# Side-chain substitutions in a minibinder against cellulose synthase

The target is cellulose synthase from Cupriavidus, and the sequence shown may be a single domain of it.

Target sequence: MNFKLTILAINTRSGRSIKTGRDYTMHEAQCVITAQREGEEQKISVGTVMVADTLKDTPQGDYLPEFGPRVRDGRIEFEVVGLKPLNARTPAQPVPKAA

The binder is a helical minibinder of 87 residues.

Starting design: SLEEIRALEAYADVLRQAISIMRNTDDPEEIVRRIRRAIEDFASEMSEAAYRRLRGVVDVFEADPGTREILLALFEVNLAYVEADLQ

A model of the two together, with the target as the first chain:
């Protein structure tokens, strides 16, 4: 299994949950997901994934991700909890700070 | 440090077992039981973060066995991440 997460931008959203009344902060990475299982064709998807607070300032680039579960408003979701740069030959550029 | 390397090796071992169990076992209840056993067998060696992460993923599968394919992929991705640390 080969997997790559290309980060394009990370946007931070804050607010208060209407259902629970608790404040929240979320970091959404706009990304390209490239995956290939052995013996299968490569699949490319564009989408969003949540990233942990510690990763909010990750530069644009290609990464090997680690995922973990997160409980949010009583639901279980997955978020990126680790990122390792994959491509040292292409200079990484800072990810623009989300407005 | 040797302690950090051992912790990563334990985490990788549990991920490998989880992948094998999910690929080779049909019964969802058996999958949960066997993966939880693997997690607990290595609990004292793994970091607390790795332990909690593995426990949480199994809880997701137990609540919704339809996530099997997604969670298998998640274990495979996380194994690759850990193996990169071990070089």
């Amino acid at each position: 299994m080969n997997f790559k997460l290309t980060i394009l931008a990370i946007n931070t959203r804050s607010g208060r949950s209407i259902k629970t009344g608790r404040d929240y902060t979320m970091h959404e990475a706009q990304c390209v997901i490239t995956a290939q299982r052995e013996g299968e064709e490569q699949k490319i998807s564009v989408g969003t994934v949540m990233v942990a607070d510690t990763l909010k300032d990750t530069p644009q680039g290609d990464y090997l991700p680690e995922f973990g579960p997160r409980v949010r408003d009583g639901r279980i979701e997955f978020e990126v909890v680790g990122l390792k740069p994959l491509n040292a030959r292409t200079p990484a550029q800072p990810v623009p700070k989300a407005a | 440090s040797l302690e950090e390397i051992r912790a990563l090796e334990a985490y990788a071992d549990v991920l490998r077992q989880a992948i094998s169990i999910m690929r080779n076992t049909d019964d969802p209840e058996e999958i949960v039981r066997r993966i939880r056993r693997a997690i607990e067998d290595f609990a004292s060696e793994m970091s607390e973060a790795a332990y909690r992460r593995l426990r949480g993923v199994v809880d997701v599968f137990e609540a919704d066995p339809g996530t099997r394919e997604i969670l298998l992929a998640l274990f495979e991705v996380n194994l690759a991440y850990v193996e990169a640390d071990l070089q």

The site lies mostly on the target's strands, including F3, L64 to P69, I76, F78 and V81 to K84, with M1 and R37 in loops. The binder meets it mainly through helices 3 and 4. All structures and binding outcomes here are computed predictions, not laboratory measurements.

## Mutant 1: N78R

What happens when arginine replaces N78 in binder helix 4?

Prediction: N78R makes the modelled interaction far weaker. N78 lies against target E66 and F67 and hydrogen-bonds to the F67 backbone. With arginine, the binder cannot be placed reliably, so its new contacts are unknown. A long, charged side chain probably cannot reproduce the short amide's fit. The starting design stays.

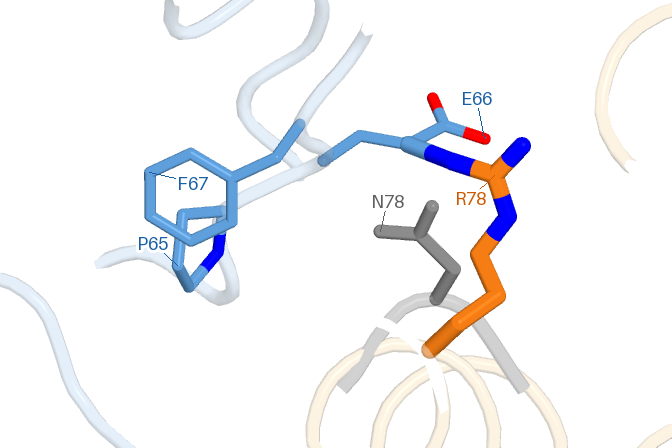
N78R, with the old side chain in gray, the new one in orange and target P65, E66 and F67 in blue. In every panel, a dashed line is a polar contact in that particular model; the text goes by what most predictions agree on, which may be fewer bonds.

## Mutant 2: A73L

How does leucine fare in place of A73 in helix 4?

Prediction: With A73L, the modelled interaction gets stronger. Alanine only grazes target M1 and R37, whereas leucine rests against M1 and F3. Its extra reach likely lets it cover these nonpolar side chains. This becomes the best design so far.

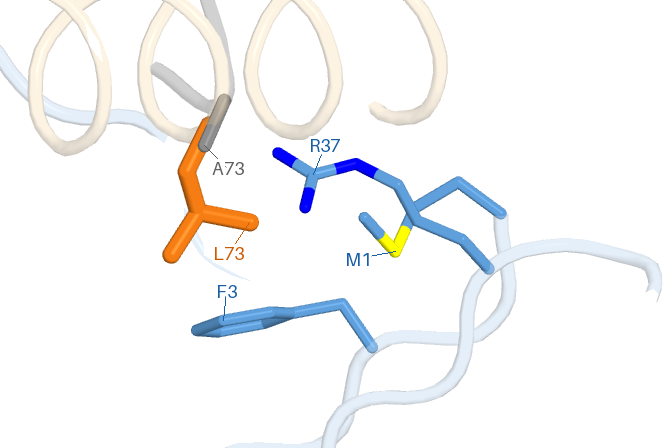
A73L beside target M1, F3 and R37.

## Mutant 3: E76K

What does reversing the charge of binder E76 do?

Prediction: E76K weakens the modelled interaction. The helix 4 glutamate touches target M1 and forms a salt bridge with target R37. Lysine puts a positive charge near that arginine, so attraction presumably turns into repulsion. E76 is kept.

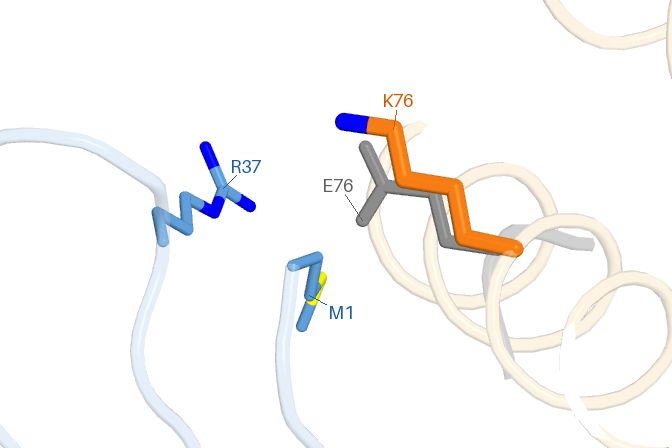
E76K with target M1 and R37.

## Mutant 4: V77W

What if V77 in helix 4 becomes tryptophan?

Prediction: The modelled interaction is weaker with V77W. Tryptophan keeps valine's contacts with target F3, P65 and F67 and adds I33. Nearby, binder E76 gains target F3, while binder L73 loses target M1. The large ring may disturb a patch that valine already fills well, and V77 stays.

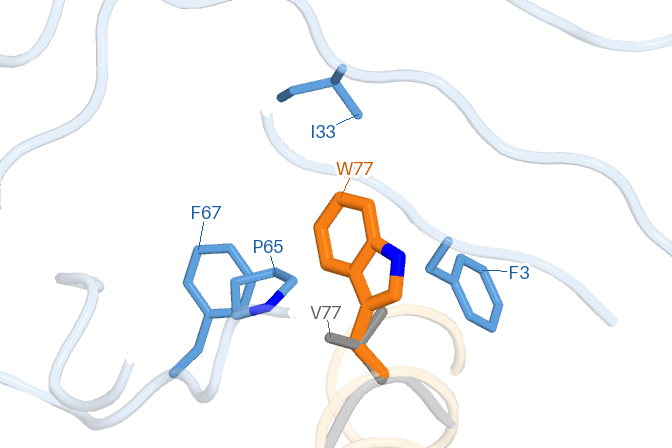
V77W among target F3, I33, P65 and F67.

## Mutant 5: Y81D

How does aspartate compare with Y81 in helix 4?

Prediction: Y81D leaves the modelled interaction much weaker. Tyrosine spans target L64, P65, E66, G82, L83 and K84, while the mutant yields no trustworthy arrangement of the complex. Aspartate is probably too small and polar to cover this surface. Y81 remains.

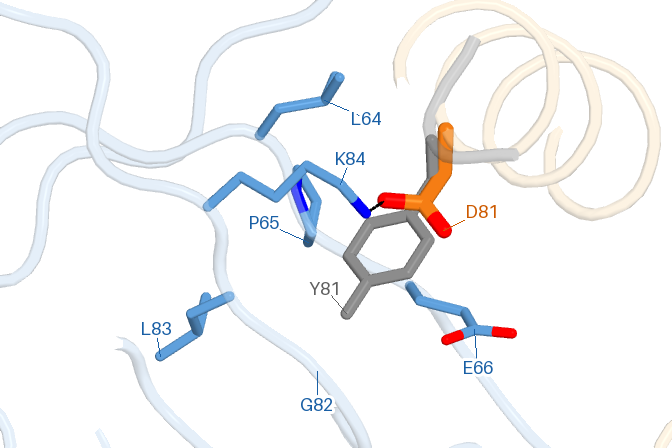
Y81D with target L64 to E66 and G82 to K84.

## Mutant 6: Y81R

What does arginine do at the same position?

Prediction: Y81R also greatly weakens the modelled interaction. Of tyrosine's target partners, arginine retains only L64 and K84. New contacts from binder V57 to target G68 and F78, and from binder I70 to target F78, do not compensate. Length alone seems unable to replace the aromatic ring, and tyrosine is kept.

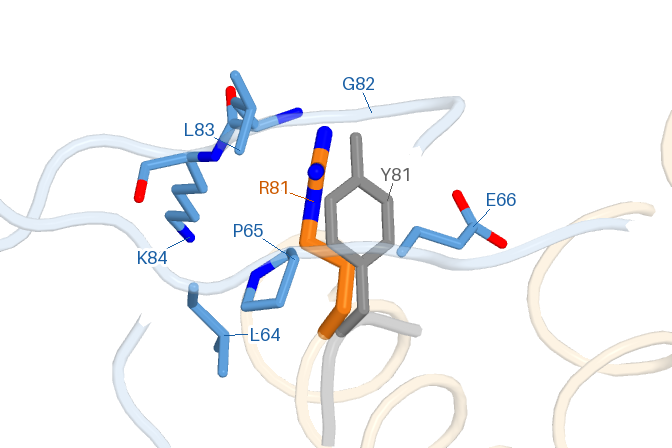
Y81R alongside target L64 to E66 and G82 to K84.

## Mutant 7: A7K

What follows from placing lysine at A7 in binder helix 1?

Prediction: A7K leaves the modelled interaction essentially unchanged. Neither side chain has a persistent contact with the target, which likely explains why the added charge matters little. The substitution is not carried forward.

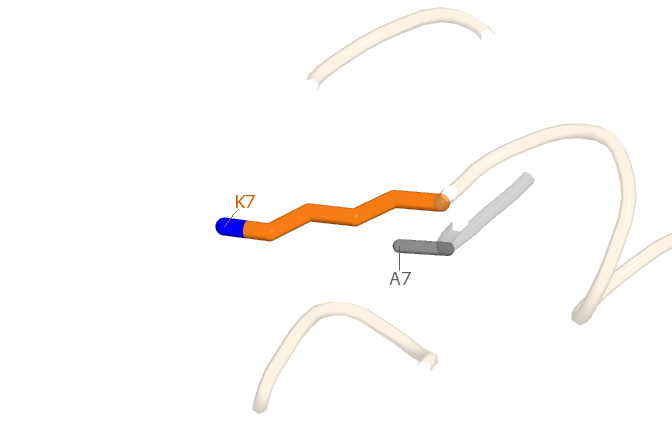
A7K, with no target residue near enough to draw.

## Mutant 8: R53L

How does exchanging R53 in helix 3 for leucine play out?

Prediction: The modelled interaction holds about level with R53L. Arginine forms a salt bridge with target E66 and touches G68, P69 and V81. Leucine simply lies against E66 and G68. The salt bridge appears dispensable, perhaps because water competes for both charges. The best design so far keeps R53.

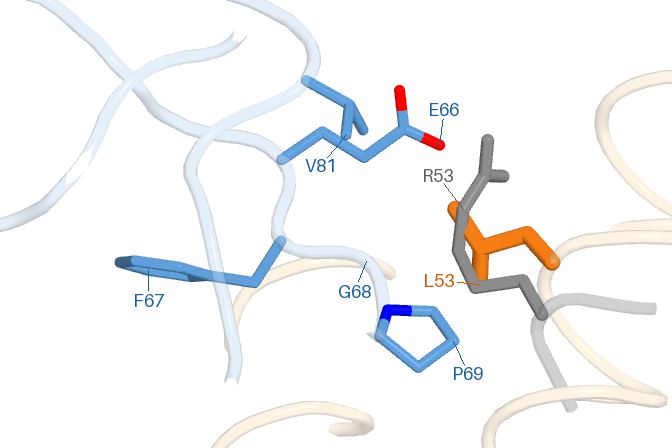
R53L near target E66 to P69 and V81.

## Mutant 9: V57F

What if V57 in helix 3 becomes phenylalanine?

Prediction: V57F strengthens the modelled interaction. Valine reaches only target P69, while phenylalanine meets F67, G68, P69 and F78. Binder I70 also comes into contact with target F78. The larger side chain plausibly fills out this hydrophobic patch. The best design so far is now A73L+V57F.

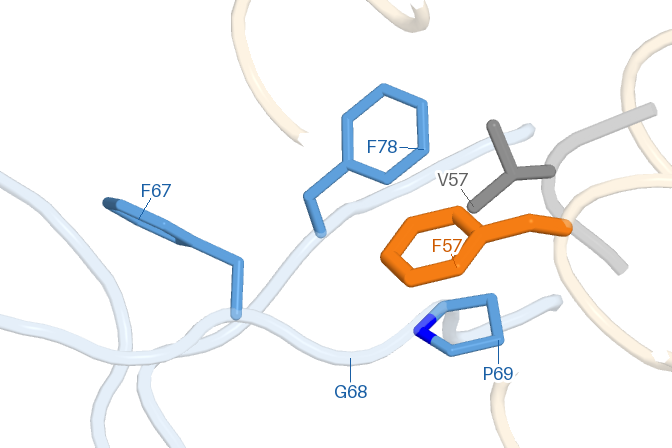
V57F with target F67, G68, P69 and F78.

## Mutant 10: R55E

What is the effect of reversing the charge of R55 in helix 3?

Prediction: R55E makes little difference to the modelled interaction. Although this helix borders the target, neither arginine nor glutamate makes lasting contact, so the charge probably has no partner to act on. R55 stays.

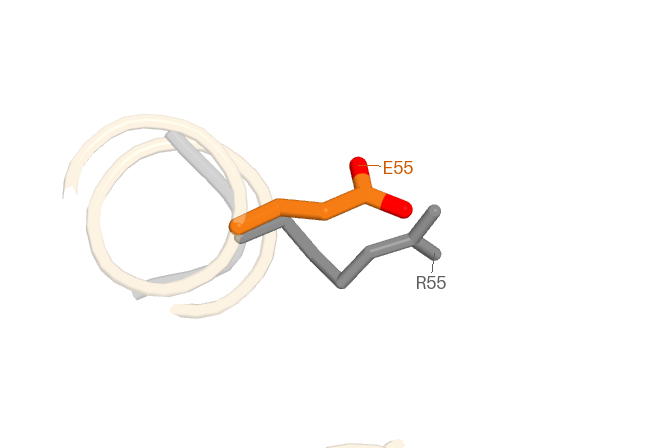
R55E, with no target residue within drawing range.

## Mutant 11: Y81D

How does Y81D behave with binder F57 in place?

Prediction: Y81D again makes the modelled interaction far weaker. Aspartate forms a salt bridge with target K84 but sits near the like charge of target E66 and gives up tyrosine's broad coverage. Binder A84 also loses touch with target K84. An ion pair seems poor compensation for the ring, and Y81 is retained.

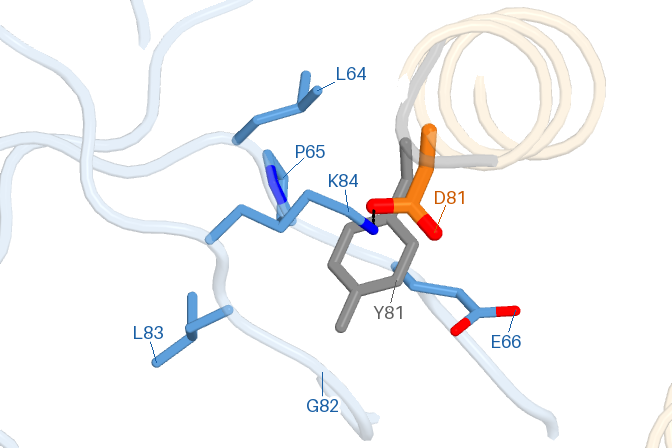
Y81D shown with target L64 to E66 and G82 to K84.

## Mutant 12: A84D

What happens when aspartate replaces A84 in binder helix 4?

Prediction: With A84D, the modelled interaction is about as strong as before. Alanine touches target K84, whereas aspartate forms a salt bridge with it and contacts target L64. A backbone hydrogen bond also appears between binder Y81 and target K84. These added contacts do not explain the level result. Alanine stays.

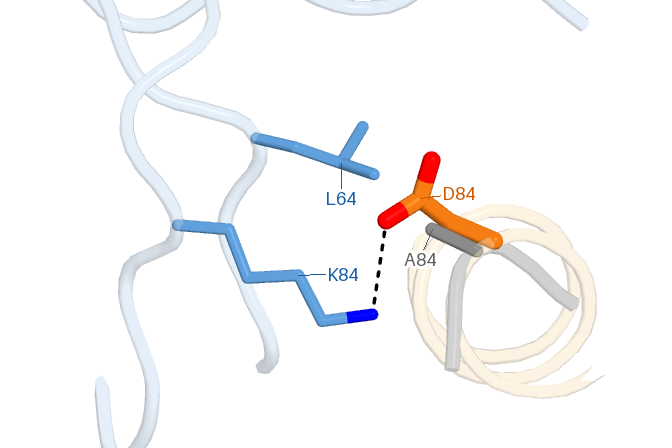
A84D next to target L64 and K84.

## Mutant 13: F57L

How does leucine compare with phenylalanine at binder position 57?

Prediction: F57L leaves the modelled interaction much the same. Leucine keeps target G68, P69 and F78 but loses F67, while binder R53 settles against target E66 and V81. This suggests that hydrophobic reach beyond valine's matters more than aromaticity. F57 is kept.

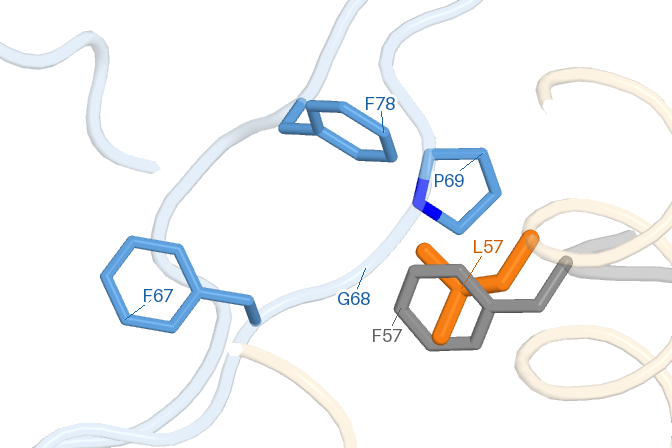
F57L beside target F67, G68, P69 and F78.

## Mutant 14: A80L

What does leucine do in place of A80 in helix 4?

Prediction: The modelled interaction grows stronger with A80L. Alanine scarcely reaches target L64, but leucine nestles against both L64 and M1, probably burying more nonpolar surface. Binder R53 also gains contact with target V81. The best design so far becomes A73L+V57F+A80L.

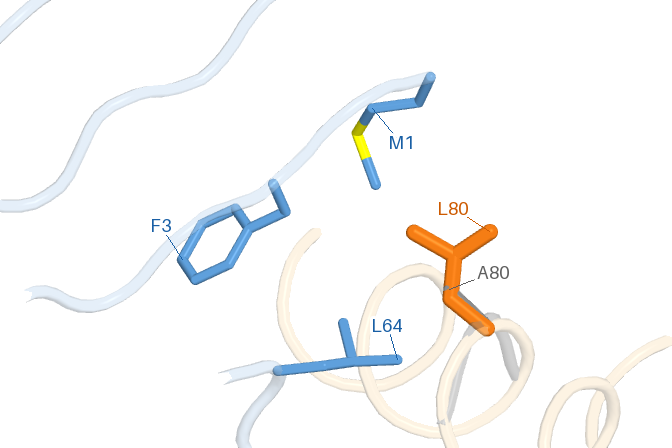
A80L with target M1, F3 and L64.

## Mutant 15: F57L

How does F57L fare alongside binder L80?

Prediction: Once more, F57L has little effect on the modelled interaction. Contact with target F67 goes, those with G68, P69 and F78 persist, and binder R53 leans on target E66. Leucine again seems an adequate alternative, though phenylalanine is carried forward.

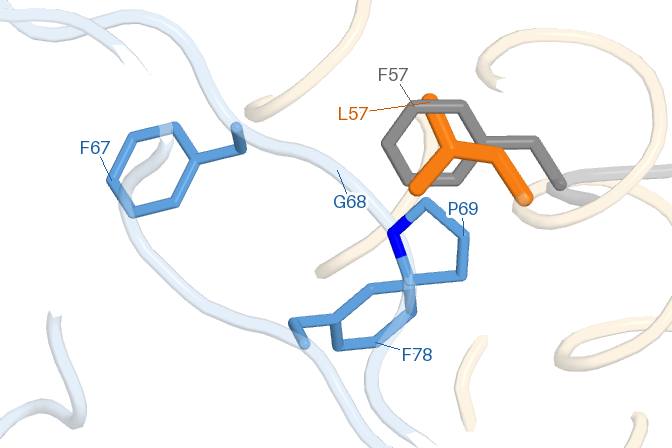
F57L among target F67, G68, P69 and F78.

## Mutant 16: G56W

What if G56 in helix 3 becomes tryptophan?

Prediction: G56W gives a weaker modelled interaction. Glycine only brushes target P69, while tryptophan contacts P69, V71 and I76. However, binder Y11 loses its hydrogen bond to target E66, and binder F57 loses target F67. The bulk may shift the binder at a net cost, even though binder R23 no longer sits near the like charge of target R37. G56 remains.

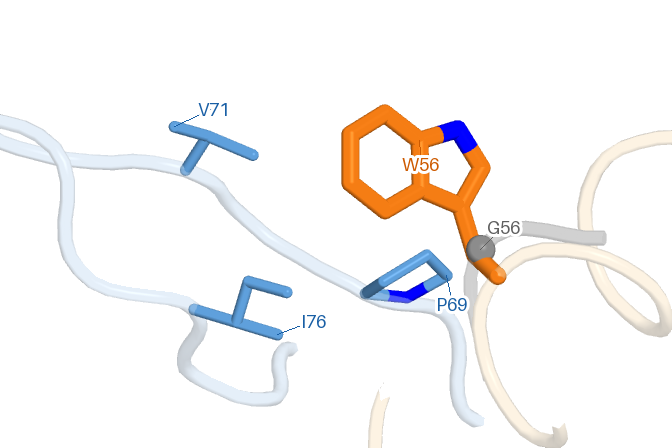
G56W near target P69, V71 and I76.

## Mutant 17: A63W

How does tryptophan fare at A63 in the same helix?

Prediction: A63W leaves the modelled interaction roughly where it was. Tryptophan turns alanine's glancing contact with target I76 into a fuller one but finds no other partner. The ring may remain largely exposed at the rim of the site. It is not adopted.

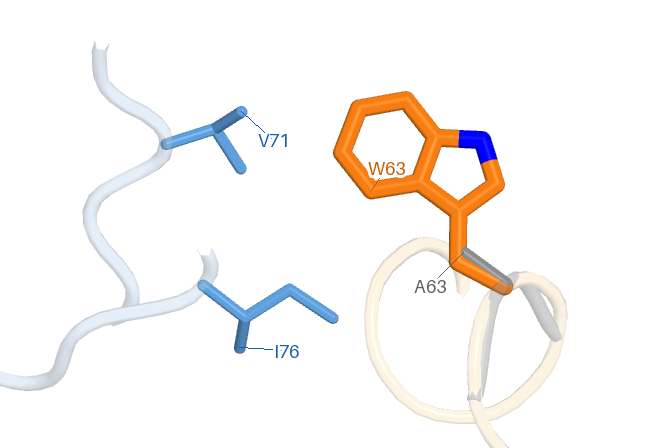
A63W with target V71 and I76.

## The resulting design

The best design overall is A73L+V57F+A80L. Its modelled interaction is far stronger than that of the start, and its interface is predicted with confidence.

Final sequence: SLEEIRALEAYADVLRQAISIMRNTDDPEEIVRRIRRAIEDFASEMSEAAYRRLRGFVDVFEADPGTREILLLLFEVNLLYVEADLQ

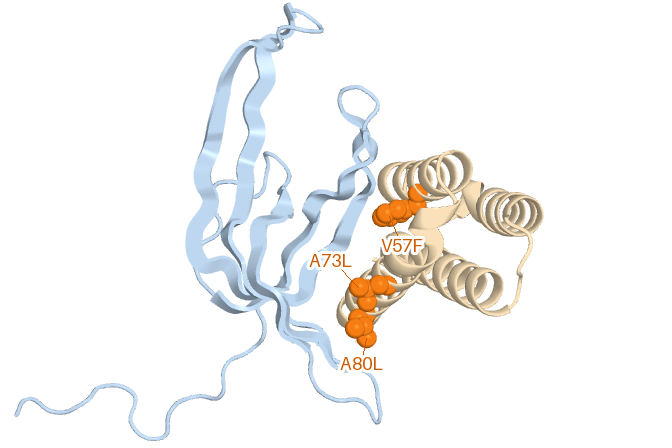
The final complex, with the target in pale blue, the binder in pale orange and side chains that differ from the start as orange spheres.

## What this target wants from a binder

In binder helix 4, the predictions favor an aromatic Y81 across the target's strands, a short amide at N78 to bond with the target F67 backbone, and an acidic E76 facing target R37. Around these, they favor a compact V77 and leucines at 73 and 80, on the nonpolar surface around target M1 and L64.

In helix 3, they favor phenylalanine or leucine at 57, reaching target G68, P69 and F78. Binder V60, I70, L71 and L74 also contact target F78, although no mutant tests them.

The predictions argue against charged replacements for binder Y81, arginine at 78, lysine at 76 and tryptophan at 56 or 77. The substitutions tried at binder positions 7, 53, 55, 63 and 84 change little. Here the predicted gains come from enlarging small side chains beside nonpolar target surface while leaving neighbouring contacts intact.